Mutating a nanobody against a bacterial glycogen-binding domain

The target is an AMP-activated protein kinase glycogen-binding domain-containing protein from Lentisphaerae bacterium RIFOXYB12_FULL_65_16, and the sequence here may be just one domain of it. The site is a patch of strands and loops with several exposed aromatic side chains.

Target: MRVYVAGTFNDWDPRQIRLEETDGTGAYKATIELPRGRHEYKFVVNGVWHPDLNCPHWTPNAFGSLNSVVVV

Starting nanobody (VHH, 123 residues): QVQLVESGGGLVQAGGSLRLSCAASGRTLSNYDMGWFRQAPGKERESVAAINGYDGSTHYADSVKGRFTISRDNSKNTVYLQMNSLKPEDTAVYYCAAAKGYGLSPNSPLAYWGQGTQVTVSS

Co-folded model of the target and the binder:
Amino acid sequence: MRVYVAGTFNDWDPRQIRLEETDGTGAYKATIELPRGRHEYKFVVNGVWHPDLNCPHWTPNAFGSLNSVVVV
Amino acid sequence: QVQLVESGGGLVQAGGSLRLSCAASGRTLSNYDMGWFRQAPGKERESVAAINGYDGSTHYADSVKGRFTISRDNSKNTVYLQMNSLKPEDTAVYYCAAAKGYGLSPNSPLAYWGQGTQVTVSS
């Protein structure tokens, strides 16, 4: 399974930042440094875009789906 | 370097129609998604309509479905919003925006934004 994150911090590139599974638990993670400010993002799982269901903050985008929001 | 300029706003009675235009200059935005947002006084900016830059597919807010139509003319680097059956609730400043990817959101830092055009619908 290929899991990526894309958002304002990487020009929404779905192939740049790959998450790695942690010891077969089914959880995926990556560590990235973000500049201070508001960032919007989605996960890309096998080429399919999803919001981060564990993120309590979101904004609707103009195409009827949700972007996850984090403020650093 | 990129400028978006909205036009076509004004005062109209309920039930009337307006056509908004958004002309882009400085570069061609043919592969950008484009859309219309609006903000009424004291309210958050909300999406109204969007058109995909690659395949031309469209999306509309539920409050405007069946009444508003977004279209674009790439030869003129312009996007349009045809607004029919206008209601007082449609009164707002309307903004044109352009972005790549999922960057069309109400407060996107990666979108190009126009300065807005006022639409006022009287009862």
């Amino acid at each position: 399974m290929r899991v990526y994150v894309a958002g304002t911090f990487n020009d929404w590139d779905p192939r740049q930042i790959r998450l790695e599974e942690t010891d077969g638990t089914g959880a995926y993670k990556a560590t990235i440094e973000l500049p201070r400010g508001r960032h919007e993002y989605k996960f890309v799982v096998n080429g399919v875009w999803h919001p981060d269901l564990n993120c309590p903050h979101w904004t609707p985008n103009a195409f009827g789906s949700l972007n996850s929001v984090v403020v650093v | 370097q990129v400028q978006l300029v909205e036009s076509g706003g004004g005062l109209v009675q309920a039930g009337g129609s307006l056509r908004l235009s958004c002309a882009a200059s400085g570069r061609t935005l043919s592969n950008y998604d484009m859309g219309w947002f609006r903000q009424a006084p004291g309210k958050e900016r909300e999406s109204v309509a969007a058109i995909n830059g690659y395949d031309g597919s469209t999306h509309y807010a539920d409050s405007v479905k069946g009444r508003f139509t977004i279209s674009r003319d790439n030869s003129k680097n312009t996007v349009y919003l045809q607004m029919n059956s206008l209601k007082p609730e449609d009164t707002a400043v309307y903004y044109c925006a352009a972005a790549k990817g999922y960057g069309l959101s109400p407060n996107s830092p990666l979108a190009y934004w126009g300065q807005g055009t006022q639409v006022t619908v009287s009862s």

Numbering runs sequentially along each chain, with no antibody scheme. On the target, the site takes in K42, W49, P60, N61, G64, S65 and N67 in strands, and T8, D11, W12, A62 and F63 in loops. Every structure and outcome below is a computed view of the interface, and none comes from the lab. Each round mutates the template, meaning the best design so far, and is compared with it.

1. The first round combines I51L in CDR2 with N107W in CDR3. Binder I51 only grazes target F63, and N107 lightly brushes target R38 and E40. If the binder takes on this pair, its engagement with the target will likely be severely impaired. The variant has no reliable docked position. A bulky indole may crowd the edge of the site, or leucine may disturb CDR2, but the two effects can't be separated.

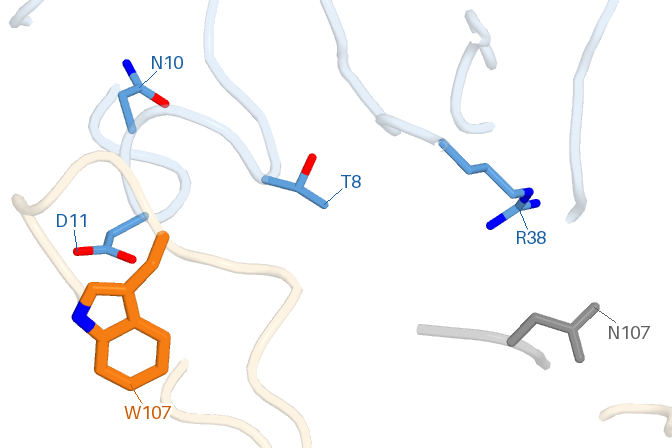
N107W overlaid on the template's pose near target T8, N10, D11 and R38, with the old side chain gray, the new one orange and target residues blue. Dashes in these pictures mark polar contacts in a single prediction; the description keeps to bonds found in a majority of the models.

2. Next is Y102W in CDR3. The tyrosine lies against target W12, K42, W49 and N61, and its backbone hydrogen-bonds to target N67. The predicted interaction between the target and the Y102W variant benefits, making this the new template. Tryptophan keeps the same partners and the backbone bond. Its larger ring probably covers more of the two target tryptophans and the aliphatic part of K42.

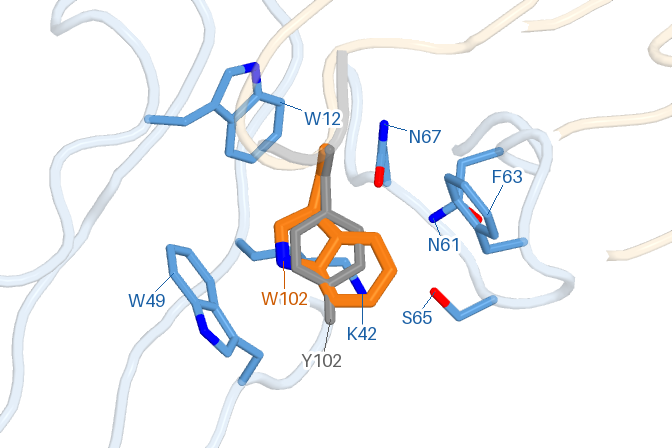
Y102W among target W12, K42, W49, N61, F63, S65 and N67.

3. N52E changes a CDR2 residue that rests against target F63. If the binder undergoes N52E, its complex is expected to form about as readily, so the template stays. Glutamate still meets F63, and binder W102 now reaches that ring too. Meanwhile binder A50 loses target A62, and binder H59 loses both its hydrogen bond to the A62 backbone and its contact with G64. The gains and losses may roughly cancel.

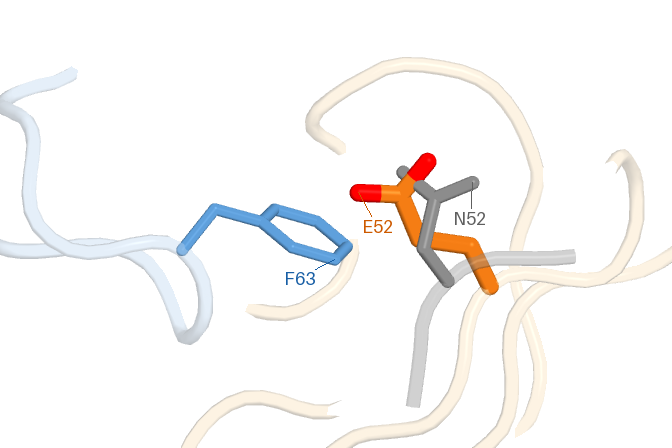
N52E beside target F63.

4. K100P replaces a CDR3 lysine that makes only glancing contact with target W12. With proline here, engagement will likely be badly impaired, and no convincing complex emerges. Proline restricts the backbone and removes an amide hydrogen, which could misshape the loop leading to W102. It also removes a positive charge.

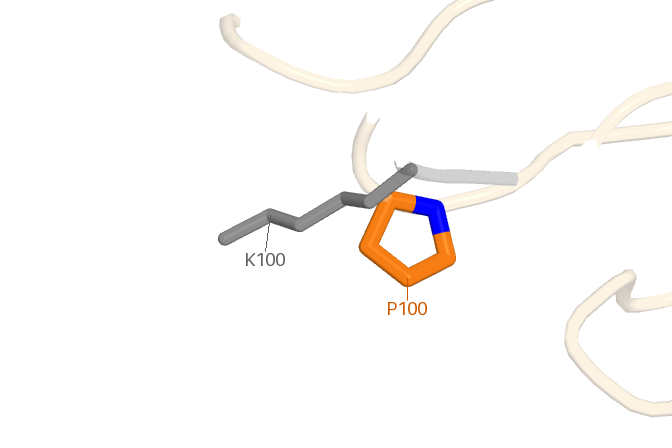
K100P overlaid on the template's pose, with no target residue near enough to draw.

5. K100Q swaps the same lysine, at the fringe of target W12, for a neutral amide. The modelled interaction suffers heavily, and the binder's placement is uncertain. Glutamine imposes none of proline's constraints, so backbone rigidity can't account for both results. The lysine's charge or reach may matter, though its faint contact doesn't show how.

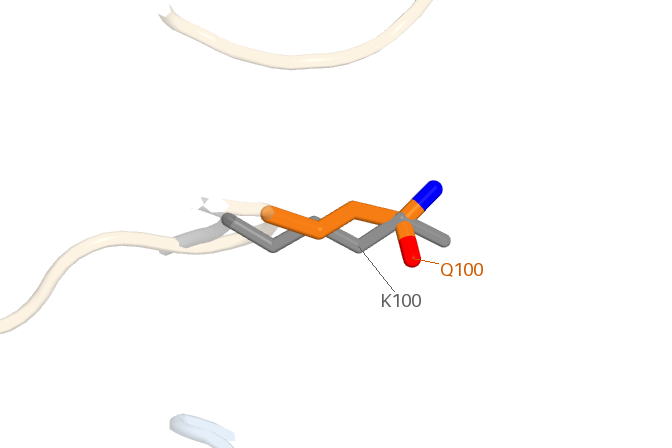
K100Q overlaid on the template's pose, with no target residue in drawing range.

6. This round pairs K100W with P109Q, both in CDR3. K100 skims target W12, while P109 sits against target T8. With both mutations, the complex is predicted to form far less readily, and no dependable arrangement is found. That fits the other replacements of K100, but losing a proline could also loosen the loop, so neither mutation takes the blame alone.

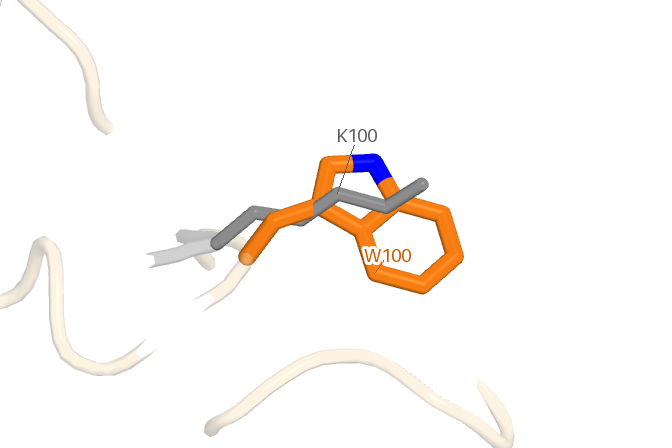
K100W overlaid on the template's pose, with no target residue close enough to show.

7. L110M alters a CDR3 leucine that leans on target T8. If the binder takes on methionine, its engagement will likely be sharply impaired. There is no trustworthy binding geometry to inspect. The contact alone doesn't explain so large a response to a mild swap, although branched leucine may brace the loop better than flexible methionine.

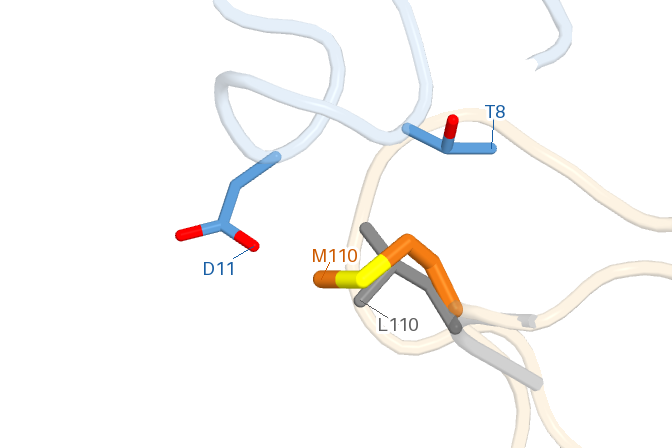
L110M overlaid on the template's pose near target T8 and D11.

8. W102F shrinks the binder ring that contacts target W12, K42, W49 and N61, at the position whose backbone bonds to N67. The predicted interaction suffers, so tryptophan stays. Phenylalanine keeps W12, K42, W49 and the backbone bond but no longer reaches N61. Since tyrosine also trails tryptophan, the simplest inference is that this surface suits the broadest ring.

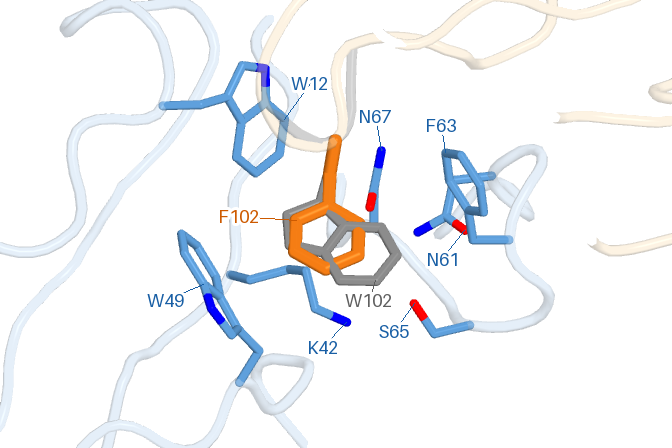
W102F among target W12, K42, W49, N61, F63, S65 and N67.

9. Here I51L comes with S105N. Binder I51 is just within reach of target F63, and S105 in CDR3 hydrogen-bonds to target E40 and touches N61. The complex is expected to form much less readily, with no well-defined docking. Asparagine may fit poorly where the small hydroxyl sits. However, I51L is shared with round 1 and could be responsible both times.

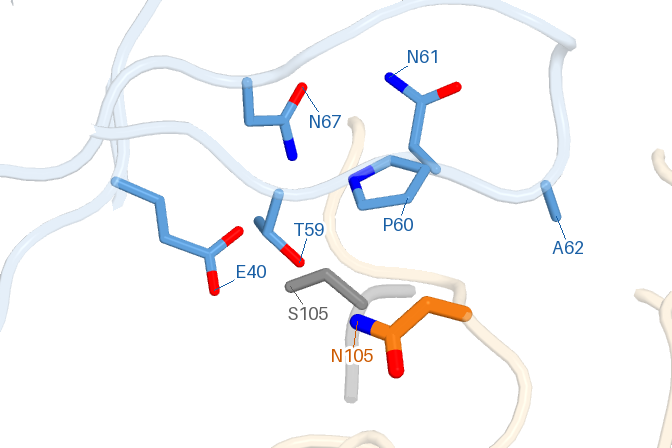
S105N with target E40, T59, P60, N61, A62 and N67.

10. W102Y and N107T go in together. Binder W102 contacts target W12, K42, W49, N61 and N67, and in this template the N107 backbone hydrogen-bonds to target R38. Engagement will likely be greatly impaired, and the variant finds no settled position. It amounts to the starting design plus N107T, and the starting design does dock, which points toward the threonine. Its branching next to the backbone may disfavor the local loop shape.

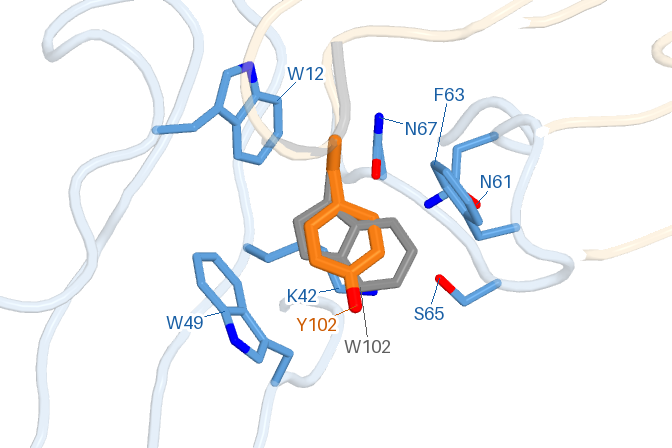
W102Y with target W12, K42, W49, N61, F63, S65 and N67.

11. P106L replaces a CDR3 proline that lightly touches target T59 and P60. The computed interaction suffers badly, and no credible complex results. With so little direct contact to lose, proline's role may be to hold the shape of the loop.

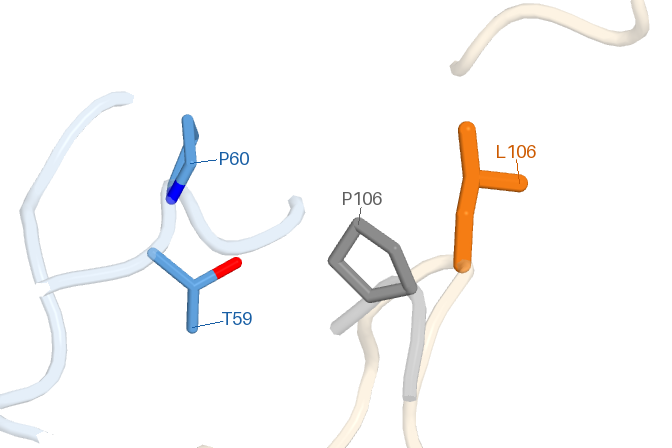
P106L near target T59 and P60.

12. L104N puts a polar side chain at a CDR3 position that nestles against target A62 and F63 and shares a backbone-to-backbone hydrogen bond with A62. The complex is predicted to form far less readily, and the docking is unreliable. Asparagine could in principle make the same backbone bond, so the likelier problem is burying an amide against a nonpolar patch.

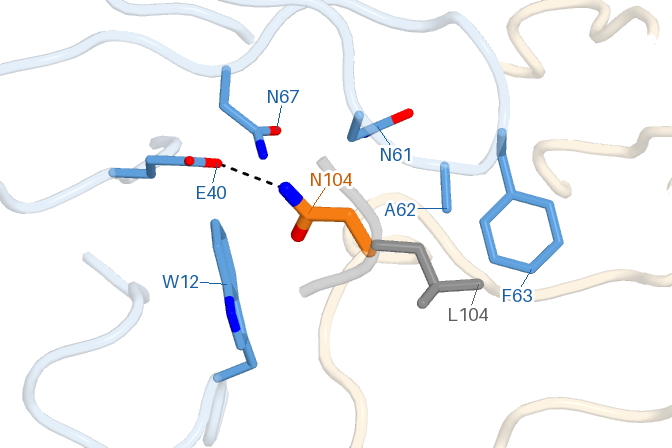
L104N with target W12, E40, N61, A62, F63 and N67.

13. P106Y puts an aromatic ring in place of the proline that grazes target T59 and P60. Engagement will likely be strongly impaired, again without a clear placement. Leucine and tyrosine both free the backbone and add bulk, so either lost rigidity or crowding could explain the two results.

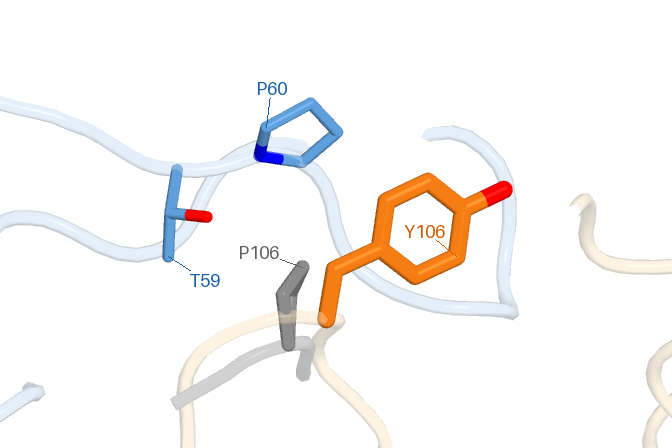
P106Y near target T59 and P60.

14. This round combines D33S in CDR1 with Y54F in CDR2. Binder D33 lies against target F63, and Y54 has no consistent target contact. The predicted interaction benefits, and the double mutant becomes the template. S33 still touches F63, while F54 now meets target W12, P14 and W49. Binder K100 gains a salt bridge with target D11, and framework F37 reaches A62. In exchange, binder W102 and S105 lose N61, and S105 loses its bond to E40. Removing a charge beside F63 and a hydroxyl beside the tryptophans could each make burial easier, but the credit can't be divided.

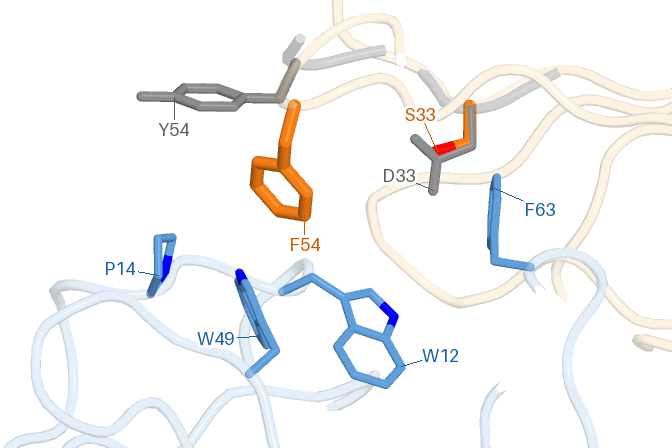
Y54F and D33S with target W12, P14, W49 and F63, the earlier binder overlaid on the new pose.

15. S33M and F54I revisit those positions, where serine touches target F63 and phenylalanine touches W12, P14 and W49. The complex is expected to form much less readily, so the template stands. M33 keeps contact with F63, but I54 has no lasting partner. The K100–D11 salt bridge and the F37–A62 contact disappear, while binder S105 regains E40 and N61 and P109 touches T8. This resembles a slide back toward the earlier arrangement. Methionine may be too large, isoleucine may be the wrong shape, or both.

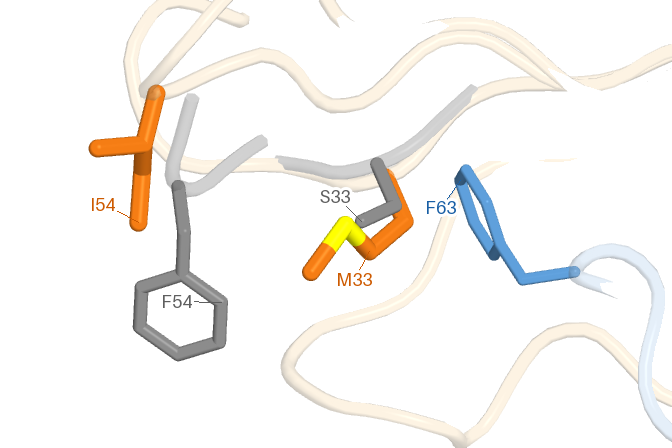
F54I and S33M with target F63, the earlier binder overlaid on the new pose.

16. F54L alone replaces the binder ring that lies against target W12, P14 and W49. If the binder takes on leucine, its engagement will likely be enhanced, and the mutation is kept. L54 touches only W49, so the contacts don't explain the gain. A compact nonpolar side chain may simply let the neighboring loops seat more comfortably.

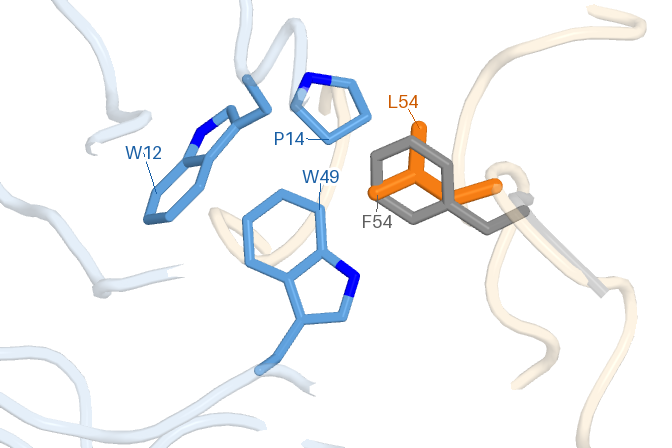
F54L with target W12, P14 and W49.

The round 16 design is the best overall. It carries D33S, Y54L and Y102W, has a confidently modelled interface, and is predicted to engage the target far better than the starting nanobody.

Final sequence: QVQLVESGGGLVQAGGSLRLSCAASGRTLSNYSMGWFRQAPGKERESVAAINGLDGSTHYADSVKGRFTISRDNSKNTVYLQMNSLKPEDTAVYYCAAAKGWGLSPNSPLAYWGQGTQVTVSS

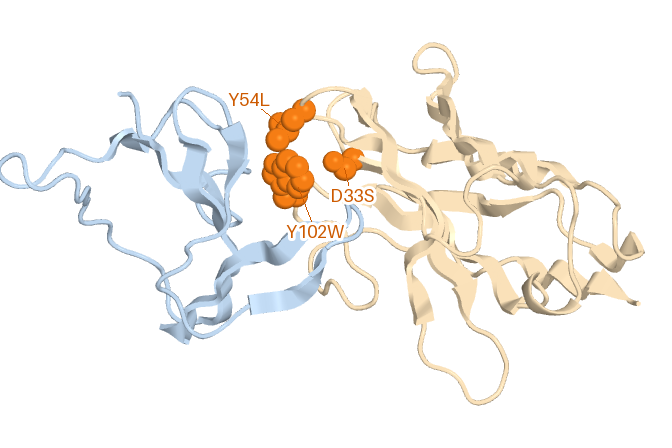
The final complex, with the target pale blue, the binder pale orange and side chains that differ from the start as orange spheres.

So what does this target want? The predictions favor covering two largely nonpolar patches. Around target W12, K42 and W49, they prefer tryptophan at binder 102 over smaller rings, with its backbone bonded to N67 and its side chain also reaching F63. Leucine at binder 54 does better beside W49 than phenylalanine. At target A62 and F63, they favor binder L104 with its backbone hydrogen bond, supported by S33, F37, S47, A50, N52 and H59. Small, neutral serine suits position 33, though it is never tested alone, and position 52 tolerates glutamate.

Along the rim, the predictions favor keeping binder K100, which ends up with a salt bridge to target D11 and a backbone bond to W12, along with L110 against T8 and proline at 106. They disfavor a polar residue at 104, the M33 and I54 combination, and probably threonine at 107. Avoid treating a lightly contacting CDR3 residue as free to change, because replacing K100 or P106 alone is enough to undo the modelled complex.